# Mutations in a minibinder against an HTH hxlR-type protein

The target is a bacterial HTH hxlR-type domain-containing protein.

Target sequence: MNVSITENIGENSKTRSVRRRAGRTGCSVEATLSVIGGVWKPVLLFHLLGGRLRFNALCRLTPNATQRMITLQLRELEADGIVARTVYPEVPPRVEYELTPLGHSLKPVLLSMRSWGADFQASLDESRVAAQPCEGAEPA

Starting binder sequence: SDEDEDEEDYKELKKIYKKLEKKAKKNGFIFNFKLKKENGKLKVWVYDEDDPDMEGPPVLKISLKEFIKRMKKYLKNQ

The two are predicted to dock like this:
Amino acid sequence: MNVSITENIGENSKTRSVRRRAGRTGCSVEATLSVIGGVWKPVLLFHLLGGRLRFNALCRLTPNATQRMITLQLRELEADGIVARTVYPEVPPRVEYELTPLGHSLKPVLLSMRSWGADFQASLDESRVAAQPCEGAEPA
Amino acid sequence: SDEDEDEEDYKELKKIYKKLEKKAKKNGFIFNFKLKKENGKLKVWVYDEDDPDMEGPPVLKISLKEFIKRMKKYLKNQ
Repeated sequence: MNVSITENIGENSKTRSVRRRAGRTGCSVEATLSVIGGVWKPVLLFHLLGGRLRFNALCRLTPNATQRMITLQLRELEADGIVARTVYPEVPPRVEYELTPLGHSLKPVLLSMRSWGADFQASLDESRVAAQPCEGAEPA
Repeated sequence: SDEDEDEEDYKELKKIYKKLEKKAKKNGFIFNFKLKKENGKLKVWVYDEDDPDMEGPPVLKISLKEFIKRMKKYLKNQ
């Protein structure tokens, strides 16, 4: 819970633009990584295949990530047009995310990542490796 | 006076904050807000739940009394 009760003279935060055109090499894999590369981006996108989610639900689905880290990655995905962010200015404010049509076009990529990861985990289960966080999600 | 009213409202906010903290541990709530003094009165600047550092623009700027009212309504519905 991030409740701060401090007297403050507010300053505008810097918003860093983190999205650019695909890499200068022209490699399509590099272009894909420029969009979904990040510790949590594919995991967040995979959960969003199942529908619109509130920010705090995404944080609970990624318990090893800080709220700041999840915020940063969702904002990068929004800047790239992959997710849409909706703010409900109530008290407390509610923020929800969903995939855009462009975001939904990543579904085959995300499913391929899961399939490969599942096969990899199965090979390591002969060597006692824990399951990864994407299991149990049911994409639409 | 304005200062007496703010002191009473601040005591009420502290009670609500304790309830929020308890509920947040149970349900995973996220609240990002700051108290600001403007023209001798306390105001609350409320930020998006996905802005934990409160670096973006505030979503709402409301009186402390109004903030308490809305927080009580929220807690009643949880």

All structures and binding effects described here are computed predictions, and none is an experimental finding.

## N32V and K34E

The candidate carrying N32V and K34E probably binds less strongly than the starting design. In the binder's first strand, K34 originally rests against target N8, while N32 has no lasting partner. The mutant cannot be placed reliably on the target, so its contacts offer no explanation. The starting design remains the template, the best design so far and the basis for further mutations.

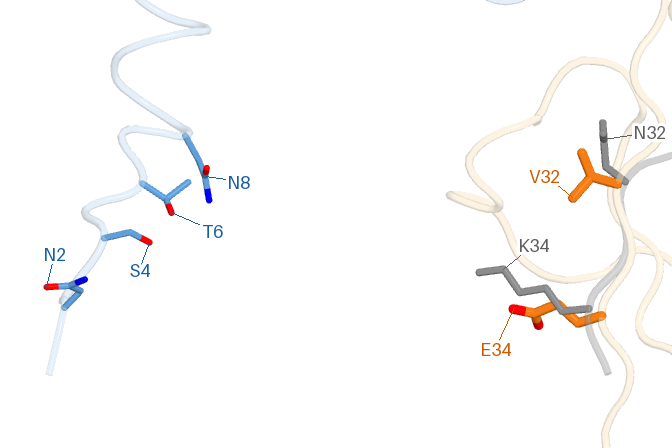
K34E and N32V near target S4, T6 and N8, with old side chains gray, new ones orange and target residues blue. Throughout, dashed lines are the polar contacts of just the one model drawn; the text counts only contacts that most of the models share.

## I30M and D48A

Given I30M and D48A, the model expects improved binding. Binder loop residue I30 lies against target F55, N56 and Q67, whereas methionine only grazes Q67. Alanine gives up the salt bridge from D48 to target R85 and its packing with V87 and V95. Elsewhere, binder F29 gains contact with target P92, and binder V59 with target P93. This nonpolar packing may outweigh the losses, though neither mutation can be credited alone. Both enter the template.

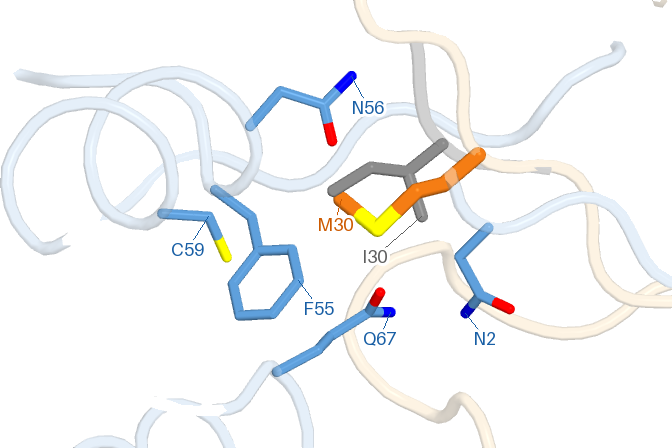
I30M beside target F55, N56 and Q67.

## F29A and A48L

With F29A and A48L, the binder is predicted to hold the target far less firmly. Alanine retains little of the contact between F29 and target P92. Leucine reaches target V87 and V95, and binder E55 pairs with target R68, but the binder's third strand loses its hold on target V87 and P89. A bulkier residue 48 may displace that strand. The template is kept.

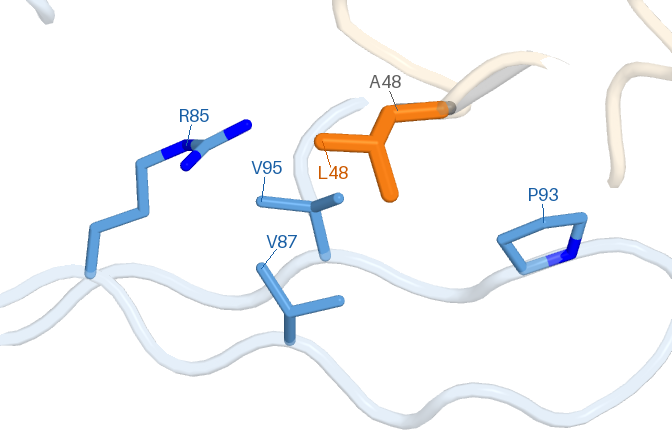
A48L among target R85, V87 and V95, with the old binder laid onto the new pose.

## F29L and M30L

Adding F29L and M30L should make little difference to binding. In this binder loop, residue 29 leaves target P92 and only brushes N56, while residue 30 settles more closely against target Q67. The changes may offset each other, or neither contact may matter much. Neither mutation is retained.

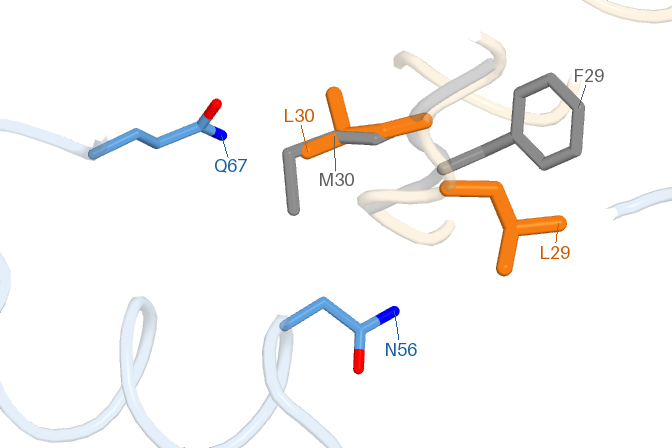
F29L and M30L near target N56 and Q67, with the old binder laid onto the new pose.

## Y47E, E55Y and R70F

Together, Y47E, E55Y and R70F are expected to weaken the complex greatly. In the template, R70 of the second helix leans on target V91, Y47 of the second strand skims target P93, and E55 has no regular partner. No dependable binding arrangement emerges for the candidate, leaving the responsible mutation unidentified. The template stands.

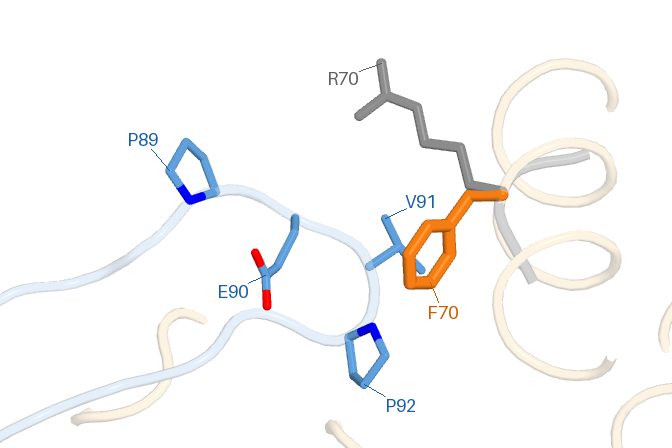
R70F near target E90 and V91, with the candidate laid onto the template's pose.

## Y17W, D50F and R70L

The Y17W, D50F and R70L candidate probably binds much less strongly. Binder loop residue D50 forms salt bridges with target R75 and R85 and a hydrogen bond with Y97, none of which a phenylalanine side chain can supply. That loss is a plausible cause, although binder R70 also touches target V91; Y17 makes no sustained contact. The candidate's placement is uncertain, and it is set aside.

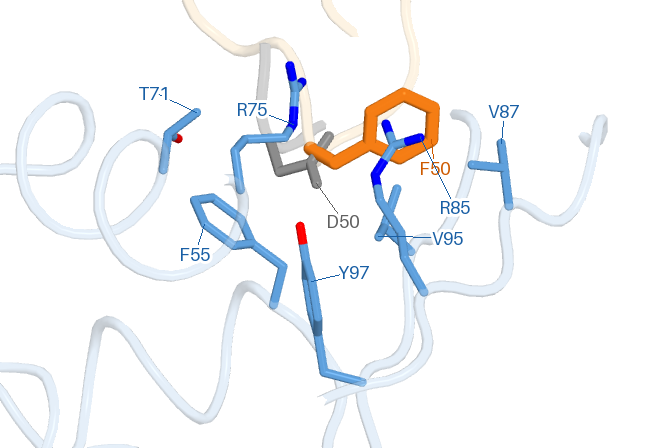
D50F among target R75, R85 and Y97, with the candidate laid onto the template's pose.

## M30P, F33L and A48D

Given M30P, F33L and A48D, the model expects sharply diminished binding. The original residues touch the target only lightly: M30 at Q67, F33 at S4, and A48 around R85, P93 and V95. Proline might distort the binder's loop, and restoring aspartate might undo part of the earlier gain, but without a trustworthy structure these remain conjectures. The template is unchanged.

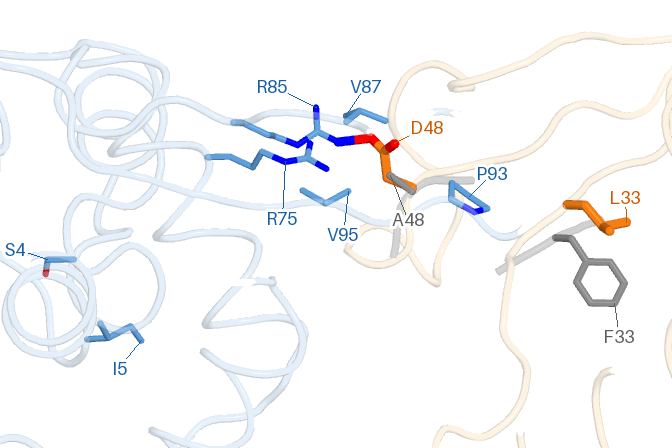
A48D and F33L with target S4, R85, P93 and V95.

## N27D and E49N

With N27D and E49N, the modelled binder holds the target less firmly. Binder loop residue E49 lies along target R54, F55, R94 and V95, pairing with the charge of R54 and hydrogen bonding to the V95 backbone. The shorter, neutral asparagine keeps only contact with target F55 and a hydrogen bond to N56, and the binder shifts. Residue 27 stays marginal near target R60, so E49N seems the likelier cause. Both are dropped.

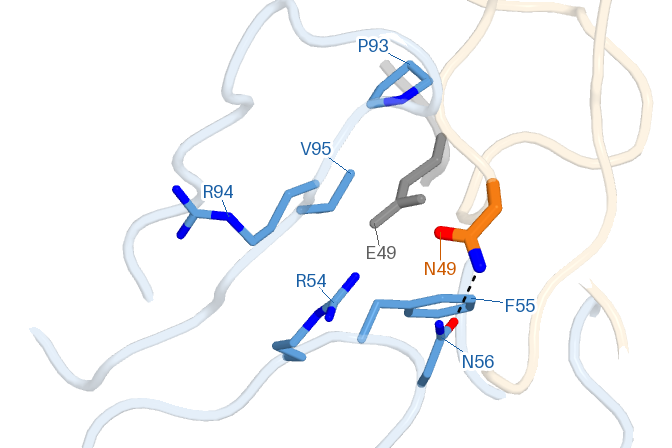
E49N beside target R54, F55, N56 and V95.

## M30T, D51E and D53Q

Adding M30T, D51E and D53Q to the binder's loops should make binding weaker. E51 gains a salt bridge to target R85, but Q53 loses the one to target R68, and T30 has no persistent contact. The binder also moves, costing E49 its packing against target R54 and R94. The new charge pair apparently cannot compensate, and the template is kept.

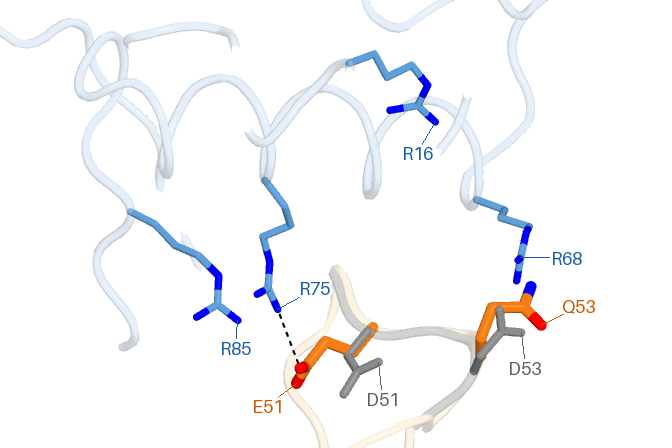
D51E and D53Q near target R68, R75 and R85.

## E21M, F29N and F31T

E21M, F29N and F31T are expected to leave the complex about as stable as before. As the binder repositions, residue 21 loses a faint contact with target M1, and residue 29 leaves target P92. Threonine at 31 retains target P92 but not V91. Aromatic rings at 29 and 31 therefore appear dispensable, although the candidate does not replace the template.

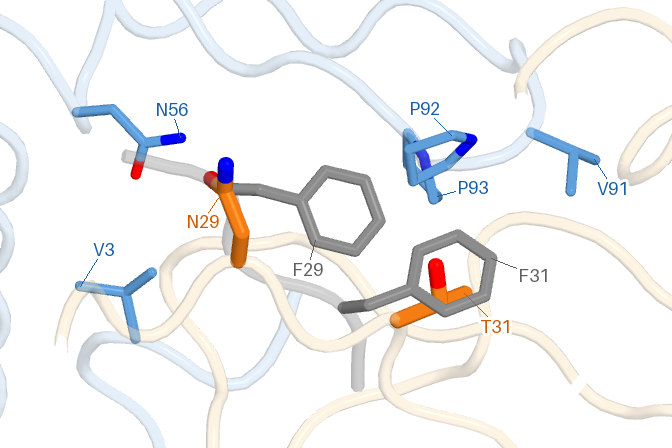
F29N and F31T near target N56, V91 and P92.

## Y17Q, F31I and L35V

The Y17Q, F31I and L35V candidate probably binds about as strongly as the template. Binder positions 17 and 35 have no stable partner before or after. Isoleucine at 31 keeps target P92 and releases V91, while the binder shifts and its F29 parts from P92. Again, a smaller branched side chain seems sufficient at 31. None of these mutations is carried forward.

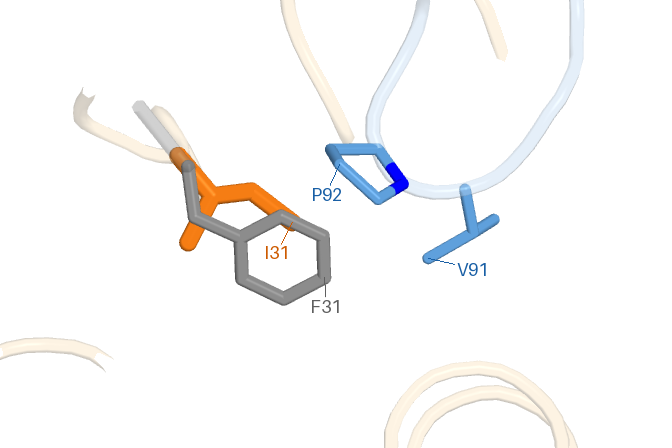
F31I beside target V91 and P92.

## F31V and V46L

Given F31V and V46L, the model expects improved binding. Valine at 31 keeps only target P92, while the longer leucine in the second strand adds target V91 to its contact with P93. The binder resettles, bringing I62 against target V91 and M71 against target P92, although F29 leaves P92 and D50 loses its backbone hydrogen bond to target R75. Earlier candidates with smaller residues at 31 were neutral, which suggests, without isolating it, that leucine covers this nonpolar target loop better. Both mutations join the template.

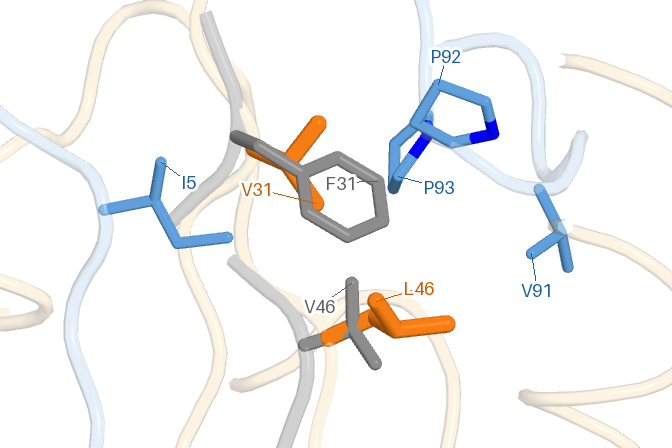
F31V and V46L around target V91, P92 and P93.

## F29R, D50L and Y74R

With F29R, D50L and Y74R, the binder is predicted to grip the target far less firmly. Leucine cannot reproduce the polar bonds from D50 to target R85 and Y97. The arginines replace rings resting on target N56 and P92, respectively, and add positive charge near an arginine-rich surface. Either effect could contribute, but the bound arrangement is unresolved. The template stays.

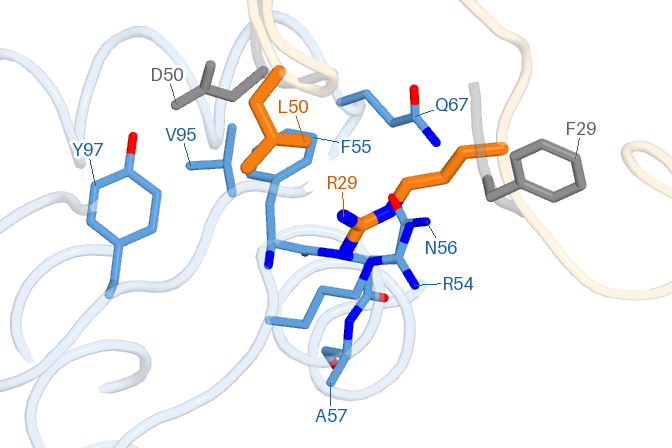
D50L and F29R near target F55, N56 and Y97, with the candidate laid onto the template's pose.

## V31W, D50L and M54Q

Adding V31W, D50L and M54Q should make binding much weaker. Binder M54 has no consistent contact, while tryptophan may crowd target P92 where V31 fits. No reliable complex is obtained, as with the earlier candidates lacking D50. The recurrence points to a need for the aspartate, although it has not been changed alone. These mutations are discarded.

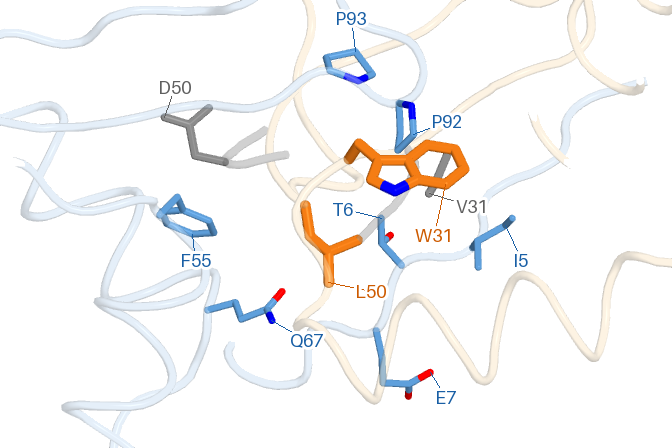
D50L and V31W near target F55, Q67 and P92, with the candidate laid onto the template's pose.

## D51N and L60K

D51N and L60K are expected to weaken the complex. Asparagine removes the salt bridge that D51 makes with target R75 in this template. In the third strand, lysine trades leucine's packing against target P89 for a hydrogen bond to its backbone. Binder G28 also loses a hydrogen bond to target Q67, and D50 its packing with target Y97. The new bond seems a poor exchange, and the template is retained.

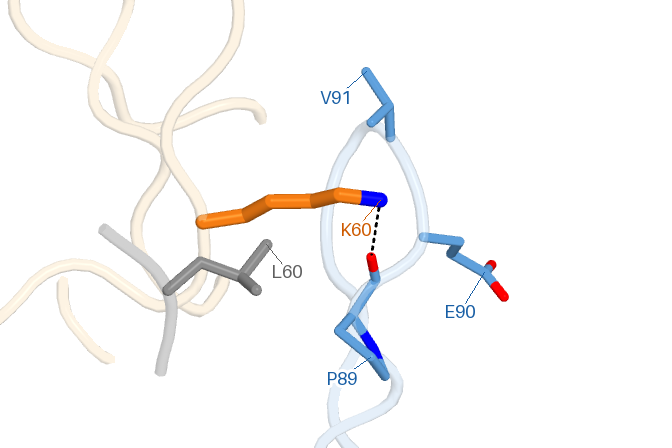
L60K beside target P89, E90 and V91.

## M30G and D53Q

The M30G and D53Q candidate probably binds about as well as the template. Glycine gives up contact with target Q67, glutamine reduces the salt bridge with target R68 to a glancing touch, and binder D50 no longer lies against target Y97. These interactions appear to contribute little, suggesting that D53Q alone does not explain its earlier candidate's decline. The template does not change.

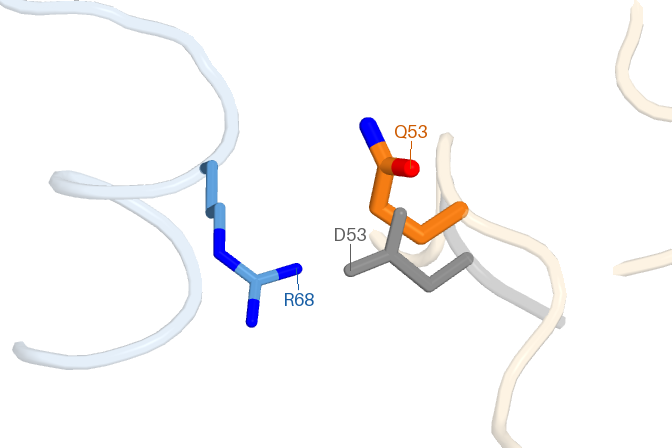
D53Q beside target R68.

## A48L and M71F

Given A48L and M71F, the model expects greatly diminished binding. Leucine again meets target V87 and V95, while phenylalanine in the second helix keeps target P92 but loses V91. Binder P52 gains target Q67 as G28 loses its bond there, and binder V59 and I62 release target V87 and V91, respectively. Both A48L candidates thus loosen the third strand, consistent with leucine competing for space at target V87. Neither mutation is kept.

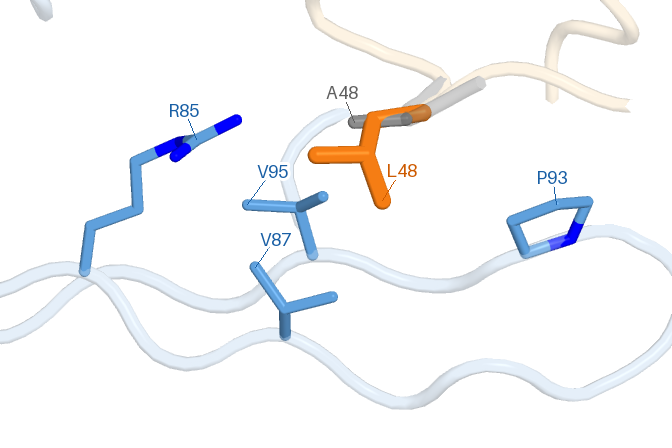
A48L among target R85, V87, P93 and V95.

## M30L and V59F

With M30L and V59F, the modelled binder holds the target much less firmly. Phenylalanine adds target Y88 to valine's contacts with V87, P89 and P93, but the binder shifts. Although A48 reaches target V87, L60 and I62 come away from target P89 and V91, and residue 30 leaves target Q67. Since M30L is tolerated in an earlier candidate, excess bulk at 59 is the likelier cause. The template stands.

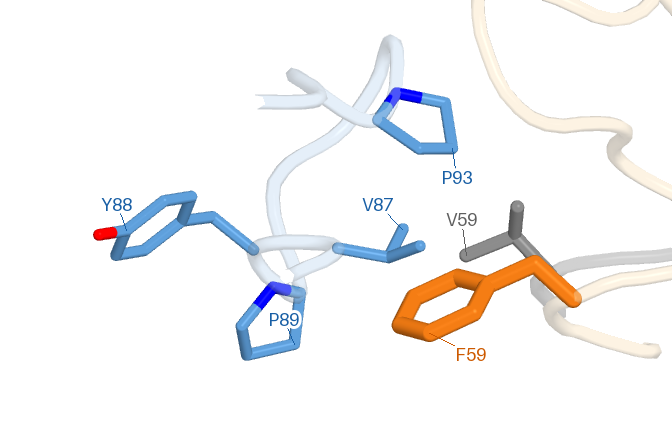
V59F against target V87, Y88, P89 and P93, with the old binder laid onto the new pose.

## K11E, K19E and L20I

Adding K11E, K19E and L20I should make binding tighter. None of these positions in the binder's first helix contacts the target consistently, before or after. Nevertheless, M30 gains packing with target F55 and N56, the G28 backbone bond moves from target Q67 to N56, and I62 leaves target V91. Added negative charge may suit the basic site, or isoleucine may adjust the helix, but direct contacts do not explain the result. All three mutations are adopted.

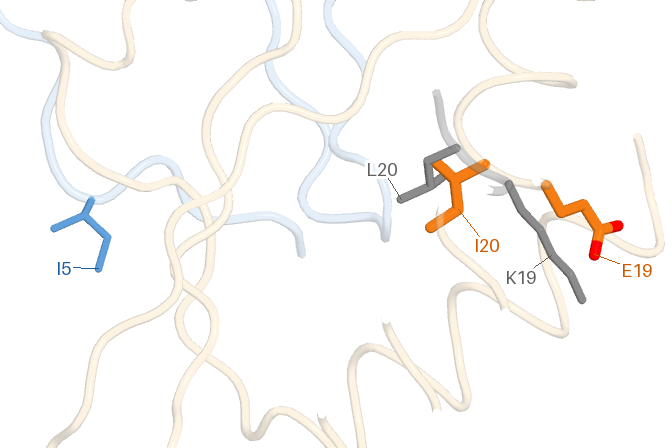
L20I and K19E with target I5.

## The final design

The best design overall combines K11E, K19E, L20I, I30M, F31V, V46L and D48A. It is predicted to bind far better than the starting design, with a confidently modelled interface.

Final binder sequence: SDEDEDEEDYEELKKIYKEIEKKAKKNGFMVNFKLKKENGKLKVWLYAEDDPDMEGPPVLKISLKEFIKRMKKYLKNQ

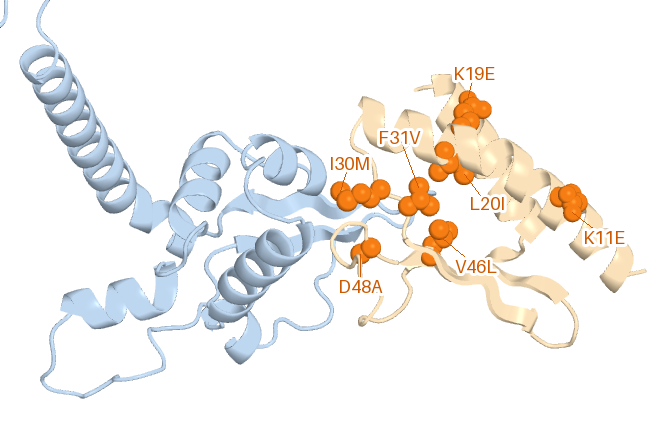
The whole final complex, with the target pale blue, the binder pale orange and side chains that differ from the start as orange spheres.

## What the target wants from a binder

The predictions favor an acidic loop facing the target's arginines. Aspartate at binder position 50 engages target R75, R85 and Y97, and glutamate at 49 reaches target R54 and the V95 backbone. Every candidate replacing either fares worse, though always alongside other mutations. The salt bridge from binder D53 appears less important.

They also favor closely fitted nonpolar side chains around target V87, P89, V91, P92 and P93. The binder supplies leucine at 46 and 60 and valine at 31 and 59, supported by F67, R70, M71 and Y74 in its second helix. Binder positions 29 to 31 tolerate several substitutions.

The changes to avoid, by these predictions, are loss of the acids at 49 and 50 and added bulk at 48 or 59, where alanine and valine are preferred. Larger residues at those two positions gain contacts of their own, but in candidates that lose part of the third strand's hold on the target.